# Nanobody variants against the ribonuclease E inhibitor RraB

Our target is the ribonuclease E inhibitor RraB from Bacillaceae.

Target sequence: MFFKKRKFPRDEDGDVLHALDKYGCDFSVEQTVEFVIDVPNEISGIQVLEVLKTEGYRCELDHDEEEEMWTVYCFNDMMLTYEGIVEIQNKLRDLVHPLDGEIDGWGVGLEE

Starting nanobody, numbered sequentially along its chain: EVQLVESGGRLVRTGGSLRLSCAASGDIDRILTIGWFRQAPGKEREVVAEIAGGNGKTWHADFVKGRFTISRDNAKNTVYLQMNSLKPEDTAVYYCAALYLSTTGFFYFHWGQGTQVTVSS

Structure prediction before any mutation:
């Protein structure tokens, strides 16, 4: 484990991919990737939902009432590649930034 | 959740030294890797150094090798960046960042707010 060969660039996305590889994620099949988008309020959240659904993404709006925080979760089934993750984040960023949405990262659930 | 708070950034002279601190709180047992990134004006953010949460293995970018050292104090849940032989090119906002495995099994990358380091000629 200490000497596991690194296959991905050393940056925020590459670090996540490296960890997924280390924890045994199957890169030979599509995975459901969850992208996290912070929005400042309900209006922005609803607008982001509408834009992303129009683009074909499955998404959900979440509200933490105690913290008054709004988050859109965007789900995409895809092969896990560095280039693919960067491309999707850039596309999502272009779609949500005009609506005050900001990409806060992404993840893949491990079933262990 | 995990929270990261940086401190220690300030103005220093060329050739000087500075130690940055990153205090981690929350679900810190779930941090897999924690490290330092920097972003100078008009440049892309770049990784400076990282330390593994488990075995403590460190990694340093070539441009800081021999000058900067990442370390941690597990009793204080704090990661440090010791910066020696500072150059004007090291001027940037320095960010603490962590790869975090959530309780639901998702990998997330968390960023602190940043601390400004300015190296004068």

Every structure here, and every verdict on whether an edit helps or hurts binding, is computed rather than measured.

## Round 1: L99I and F109L

We begin with L99I and F109L in CDR3, and predicted affinity increases greatly. The starting nanobody cannot be placed reliably on the target. Now Ile99 rests against target Ala19, and Leu109 against target Asp15 and Val16. These aliphatic side chains may fit the helix better, though we cannot credit either alone. This variant becomes our baseline, the design that further edits build on.

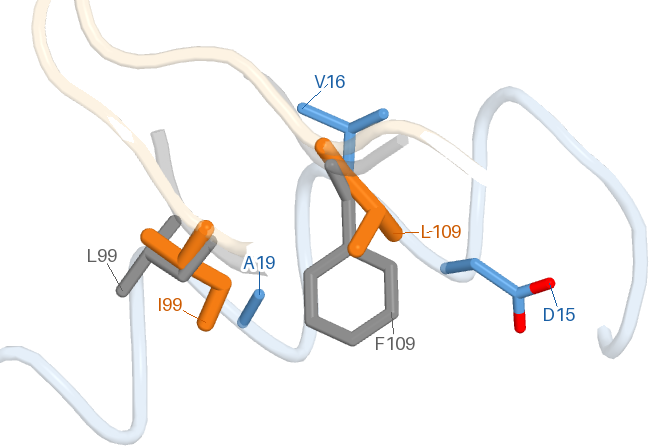
L99I and F109L by target Asp15, Val16 and Ala19, with the old binder laid onto the new pose, old side chains gray, new ones orange and target residues blue. Dashes in these pictures mark polar contacts in a single prediction; the discussion ignores those that don't recur across predictions.

## Round 2: E50D and F107I

With E50D in CDR2 and F107I in CDR3, the nanobody is predicted to bind better. Glu50 only grazes target Met1, whereas Asp50 forms a salt bridge with target Arg10, despite the like charge of target Asp15 nearby. Ile107 keeps phenylalanine's contacts with target Ala19, Leu20, Tyr23 and Leu110, and its backbone hydrogen bond to target Val108.

The new bridge may help, but the pose also shifts and binder Glu44 loses its own bridge to that arginine. We carry both edits forward.

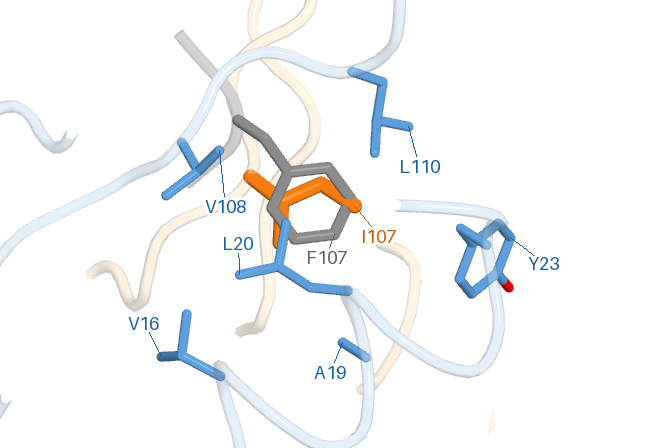
F107I among target Ala19, Leu20, Tyr23, Val108 and Leu110.

## Round 3: W59Q, G105V and L109H

Next come W59Q, G105V and L109H, and the modelled interaction gets much weaker. In the baseline, Trp59 lies against target Arg10, Gly105 shares a backbone hydrogen bond with target Leu110, and Leu109 meets target Glu12. The variant has no dependable pose. Valine might strain a backbone shape that suits glycine, but any of these edits could be responsible.

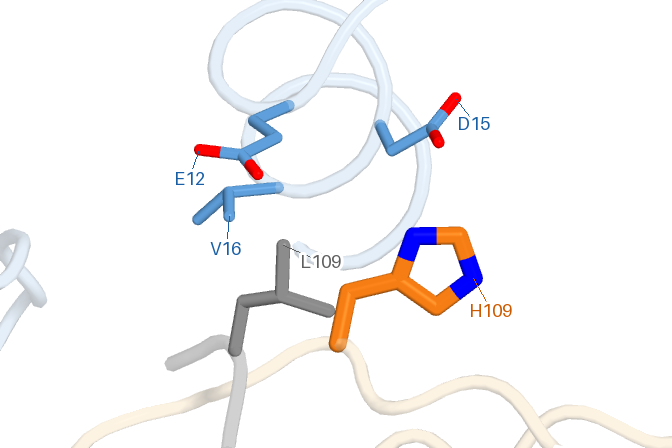
L109H near target Glu12, Asp15 and Val16.

## Round 4: I99F and Y108S

Pairing I99F with Y108S gives a far poorer predicted binder. Baseline Ile99 sits on target Asp15 and Val16, while Tyr108 just brushes target Val16, Trp106 and Gly107. We add a ring at one site and remove one at the other, and without a reliable pose we cannot see which matters.

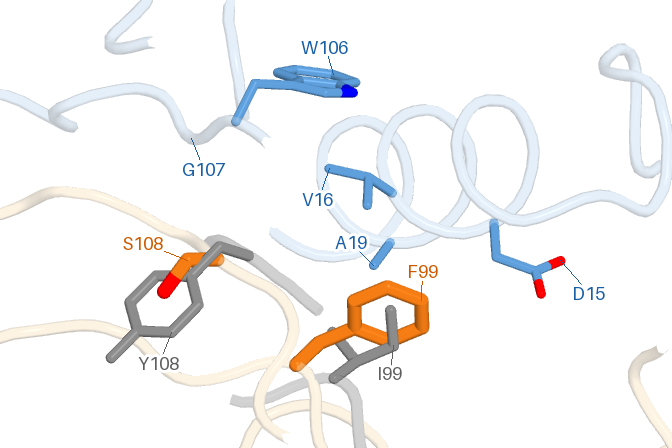
I99F and Y108S with target Asp15, Val16, Ala19, Trp106 and Gly107.

## Round 5: D50W and F106Y

D50W and F106Y are predicted to destabilize the complex severely, leaving its geometry uncertain. Tryptophan cannot replace Asp50's salt bridge to target Arg10. Binder Phe106 covers target Glu34, Gly107, Val108 and Gly109, a strand surface where an added hydroxyl might be awkward to bury.

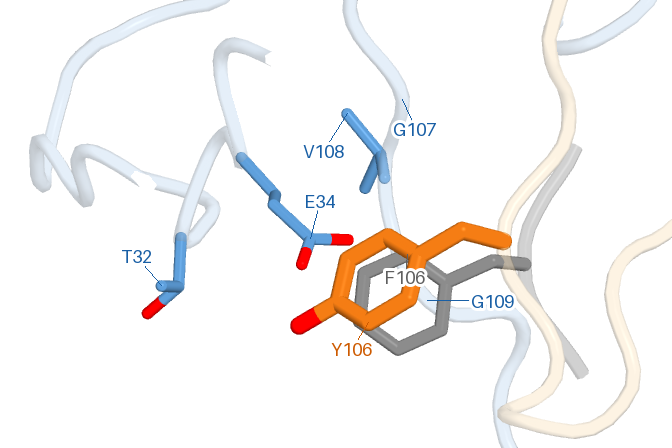
F106Y beside target Thr32, Glu34 and Gly107 to Gly109.

## Round 6: F106W and L109V

When we try F106W with L109V, predicted affinity decreases sharply, and no trustworthy pose emerges. Tryptophan may be too large for Phe106's place on the target strands, or valine too short to reach target Glu12 as Leu109 does.

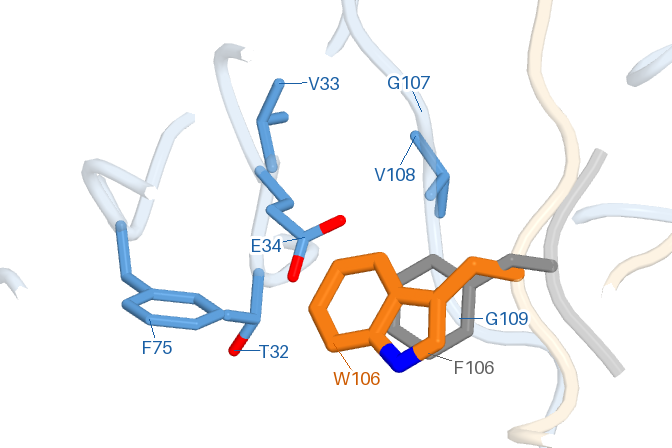
F106W with target Thr32, Glu34, Phe75 and Gly107 to Gly109.

## Round 7: I107Y and Y108S

The variant carrying I107Y and Y108S is predicted to bind far worse. Ile107 occupies a largely hydrophobic patch around target Leu20 and Leu110, which may disfavor a hydroxyl. But Y108S is shared with round 4, so losing that ring is also suspect. The new pose is too uncertain to tell us more.

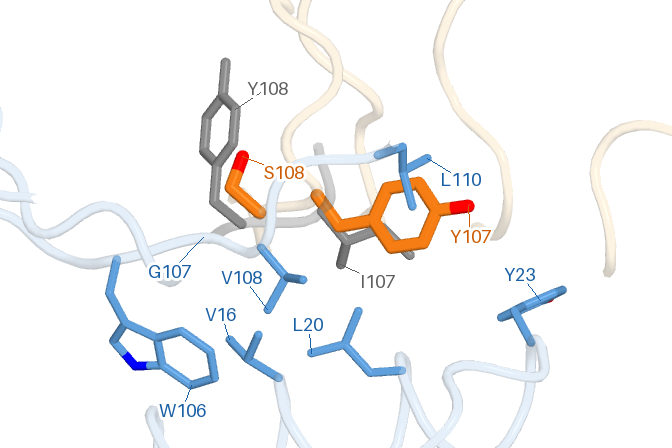
I107Y and Y108S near target Leu20, Tyr23, Trp106 and Leu110.

## Round 8: L32H and D50E

Now we make L32H in CDR1 along with D50E, and the modelled interaction gets stronger. Like leucine, His32 leans on target Tyr23, but its polar ring adds a hydrogen bond. The longer Glu50 keeps the salt bridge to target Arg10 and also packs against it, still close to target Asp15. Elsewhere, binder Ile99 regains target Ala19. Either edit could account for the gain, and both enter the baseline.

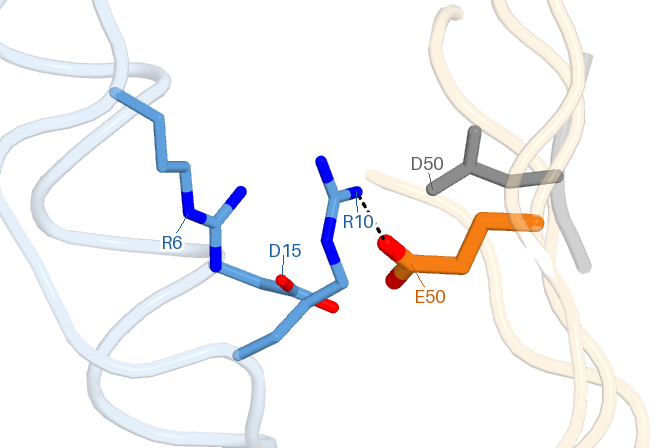
D50E with target Arg6, Arg10 and Asp15.

## Round 9: D29S, I99L and I107Y

Together, D29S, I99L and I107Y lower predicted affinity greatly. Binder position 29 makes no lasting contact either way. Leu99 trades target Asp15 and Val16 for Tyr23, and Tyr107 hydrogen-bonds to target Tyr23 but leaves Ala19 and Leu20. The pose shifts, breaking binder Arg45's salt bridge to target Glu12. The new contacts apparently do not repay those losses.

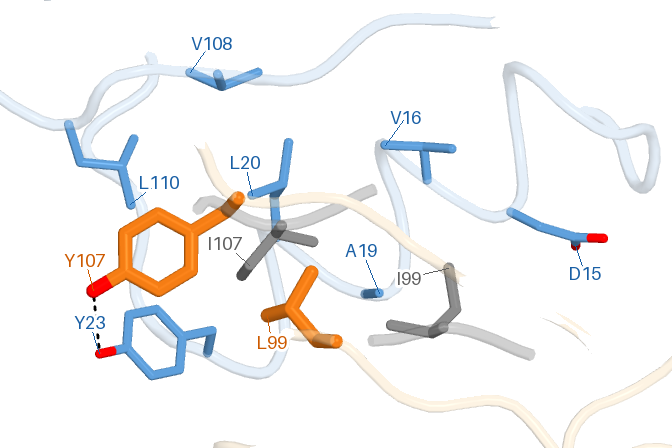
I99L and I107Y by target Val16, Ala19, Leu20, Tyr23 and Leu110.

## Round 10: H32L and L101E

H32L with L101E makes a much poorer predicted binder. Leu32 still touches target Tyr23 but cannot hydrogen-bond to it. Leu101 hardly meets that tyrosine, while Glu101, in a shifted pose, lands near target Glu112. The missing bond and charge repulsion are both plausible costs.

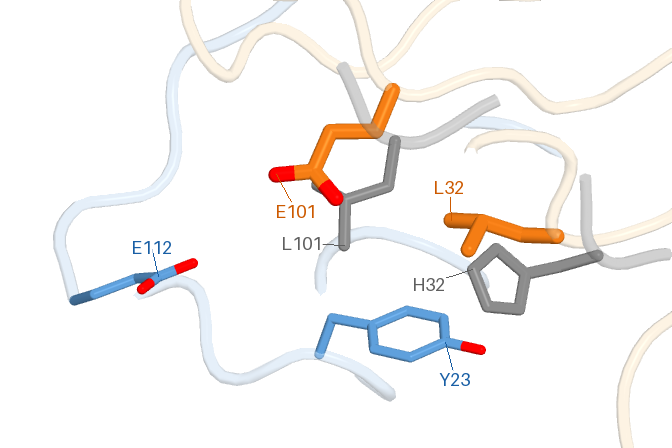
H32L and L101E with target Tyr23 and Glu112.

## Round 11: I99Y and L109I

With I99Y and L109I, the modelled interaction becomes far weaker, and the nanobody has no convincing placement. Baseline Ile99 fits against target Asp15, Val16 and Ala19, with Leu109 on target Glu12. A large polar ring or altered branching could upset that fit.

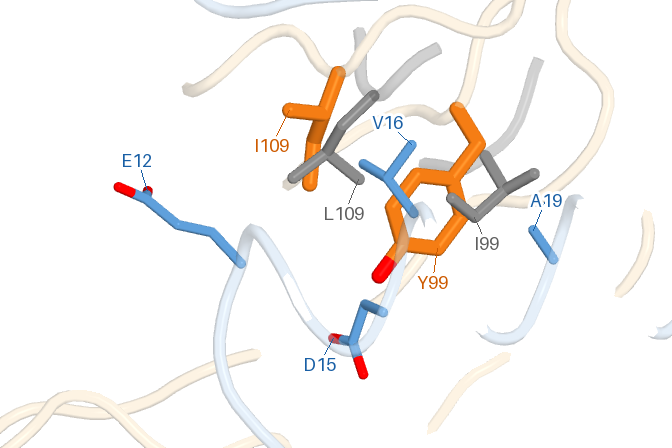
I99Y and L109I along target Glu12, Asp15, Val16 and Ala19.

## Round 12: Y108R and L109I

Y108R plus L109I is predicted to destabilize the complex greatly. Arg108 reaches further than tyrosine, toward target Glu34 and Asp104, but only skims them. Ile109 keeps target Glu12 and adds Val16. The cost may be indirect: binder His32 loses its hydrogen bond to target Tyr23, and Ile99 slips off target Ala19.

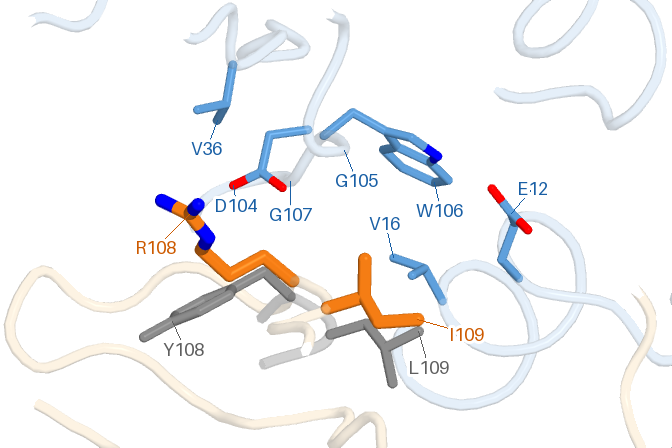
Y108R and L109I near target Glu12, Val16, Asp104 and Trp106.

## Round 13: I99Y and F106N

Combine I99Y with F106N, and predicted affinity falls steeply. We get no credible pose to inspect. Small, polar asparagine probably cannot cover the target strands as Phe106 does, although tyrosine in Ile99's place on the helix also accompanies the loss in round 11.

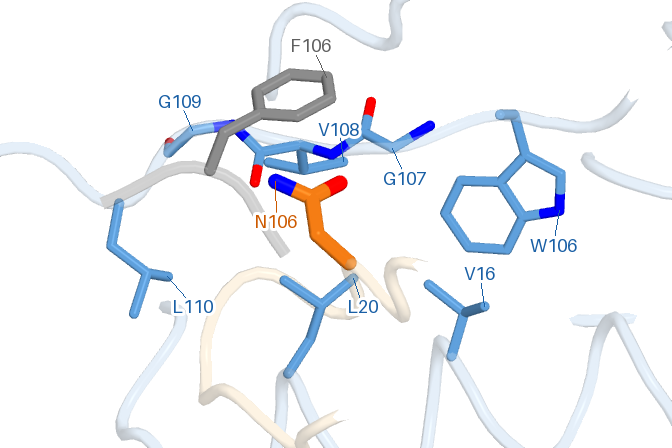
F106N by target Trp106 to Leu110, with the variant laid onto the earlier design's pose.

## Round 14: H32L, A52K and I99F

After H32L, A52K and I99F, the nanobody is predicted to bind much worse, with its position unresolved. We remove the hydrogen-bond partner of target Tyr23, put a long, charged side chain where Ala52 has no steady contact, and add bulk against the target helix. We cannot separate these effects.

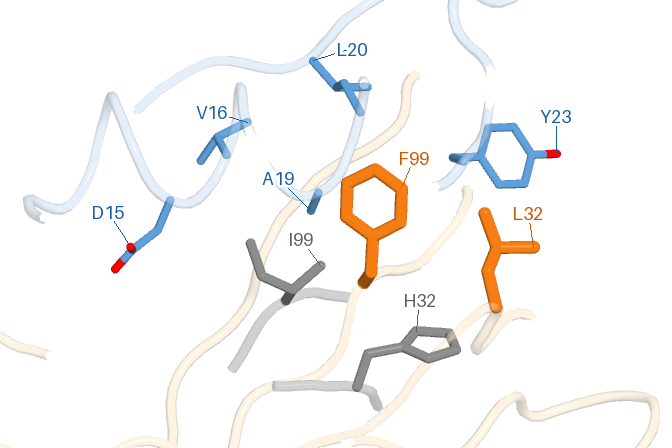
H32L and I99F with target Asp15, Val16, Ala19, Leu20 and Tyr23.

## Round 15: N55D and I99F

N55D and I99F weaken the modelled interaction by a large margin. Asp55 loses asparagine's contact with target Phe3. Phe99 sits further along the helix than isoleucine, on target Ala19, Leu20 and Tyr23, and in the shifted pose binder His32 loses its hydrogen bond. The ring does find packing, so the trouble may lie in the rearrangement or in Asp55.

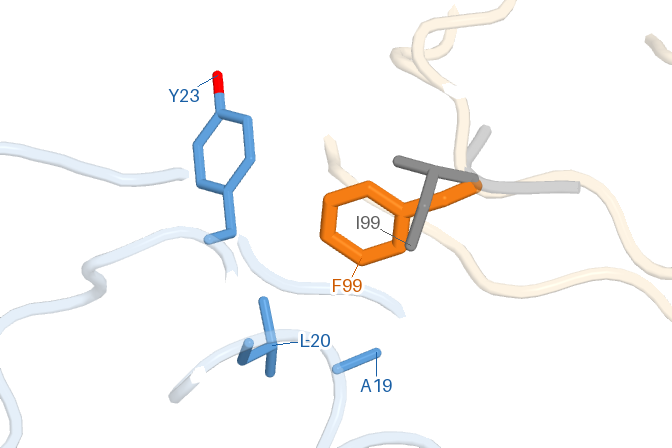
I99F against target Ala19, Leu20 and Tyr23, with the old binder laid onto the new pose.

## Round 16: F106M and Y108L

For F106M with Y108L, predicted affinity decreases greatly. Met106 touches the same target residues as phenylalanine, while Leu108 retains only a faint contact with target Gly107. Binder His32 again loses its hydrogen bond, and Ile99 its contact with target Ala19. Flat rings may support this interface in a way that hydrophobicity alone cannot.

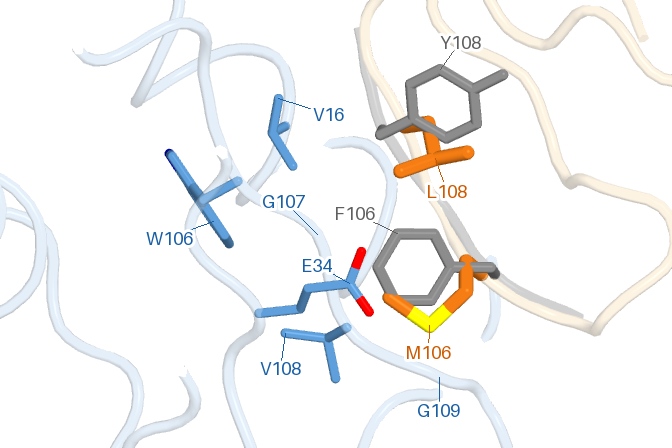
F106M and Y108L by target Val16, Glu34 and Trp106 to Gly109.

## Round 17: T104F and I107P

T104F and I107P yield a far poorer predicted binder with no reliable pose. Thr104 has no persistent target contact, but Ile107 both packs on the helix and pairs with the backbone of target Val108. Proline lacks an amide hydrogen and restricts the backbone, making it the likelier cause, though it is not tested alone.

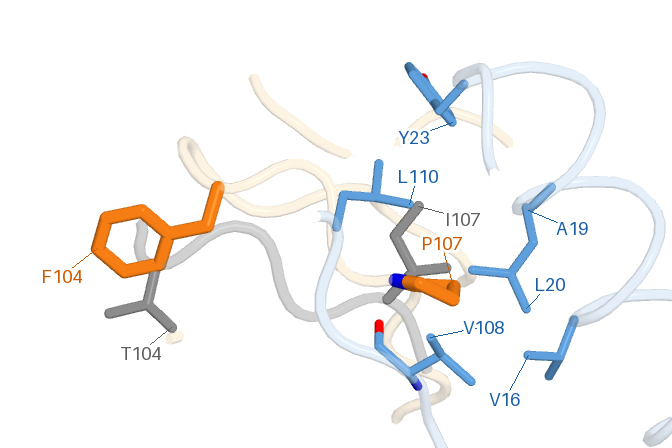
T104F and I107P with target Tyr23, Val108 and Leu110, the variant laid onto the earlier design's pose.

## Round 18: I99F, L101E and I107F

I99F, L101E and I107F are together predicted to stabilize the complex, and they enter the baseline. Phe99 leaves target Asp15 and Val16 to cover Ala19, Leu20 and Tyr23. Phe107 gives up target Ala19 and Leu20 but keeps Tyr23, Leu110 and the backbone bond to Val108. Glu101 has no steady partner.

As the pose shifts, binder Glu44 and Glu50 form salt bridges with target Arg10 and Lys22, respectively, while binder His32's hydrogen bond and Arg45's bridge disappear. Recall that I99F accompanies losses in rounds 4, 14 and 15, always alongside Ile107. The two phenylalanines may share this patch well, although the other edits differ too.

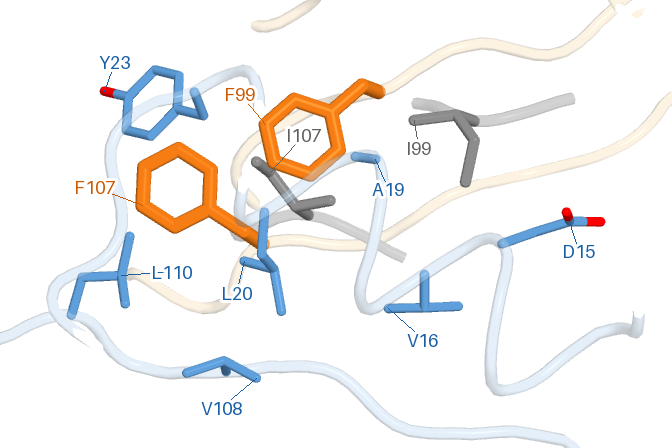
I99F and I107F among target Ala19, Leu20, Tyr23, Val108 and Leu110.

## Round 19: F99W and F107W

With F99W and F107W, the nanobody is predicted to bind worse, so the baseline stands. Trp99 keeps target Ala19, Leu20 and Tyr23. Trp107 keeps target Leu110 and the backbone bond but loses target Tyr23, suggesting that two larger rings crowd this patch.

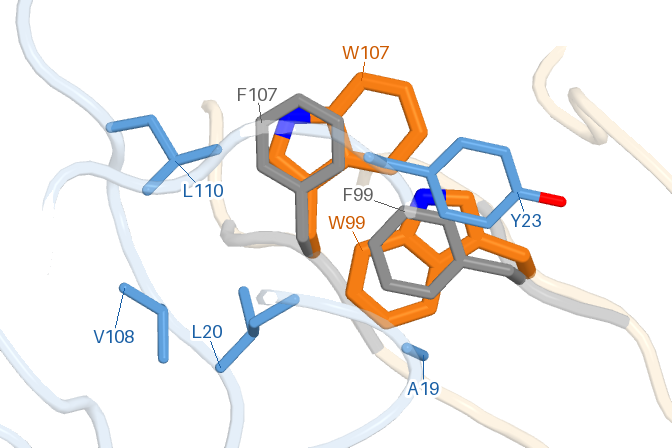
F99W and F107W with target Ala19, Leu20, Tyr23, Val108 and Leu110.

## The final design and what the target wants

Our best design comes from round 18 and is predicted to bind far better than the start, from which it differs by L32H, L99F, L101E and F109L.

Final sequence: EVQLVESGGRLVRTGGSLRLSCAASGDIDRIHTIGWFRQAPGKEREVVAEIAGGNGKTWHADFVKGRFTISRDNAKNTVYLQMNSLKPEDTAVYYCAAFYESTTGFFYLHWGQGTQVTVSS

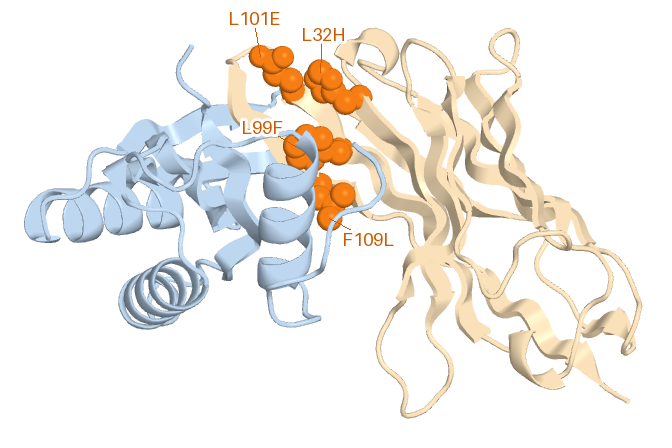
The whole final complex, with the target pale blue, the binder pale orange and side chains that differ from the start as orange spheres.

So what do the predictions favor? First, a hydrophobic CDR3 that spans helix and strands. On the target helix, binder Phe99 covers Ala19, Leu20 and Tyr23, and binder Leu109 covers Asp15 and Val16. Binder position 107 accepts phenylalanine or isoleucine, apparently depending on position 99, with its backbone bonded to target Val108. On the strands, the models favor flat rings: Phe106 over target Gly107 to Gly109 and Phe75, and Tyr108 against target Trp106, hydrogen-bonded to target Glu34.

Around that core, they favor His32 beside target Tyr23, Trp59 on target Phe2, and acidic side chains at binder positions 44 and 50 facing target Arg10 and Lys22.

The predictions argue against replacing binder Phe106, Tyr108 or Leu109, against tyrosine at 99 or 107, against tryptophan at both, and against proline at 107. Because every round combines edits, these cautions apply most firmly to the combinations we have seen.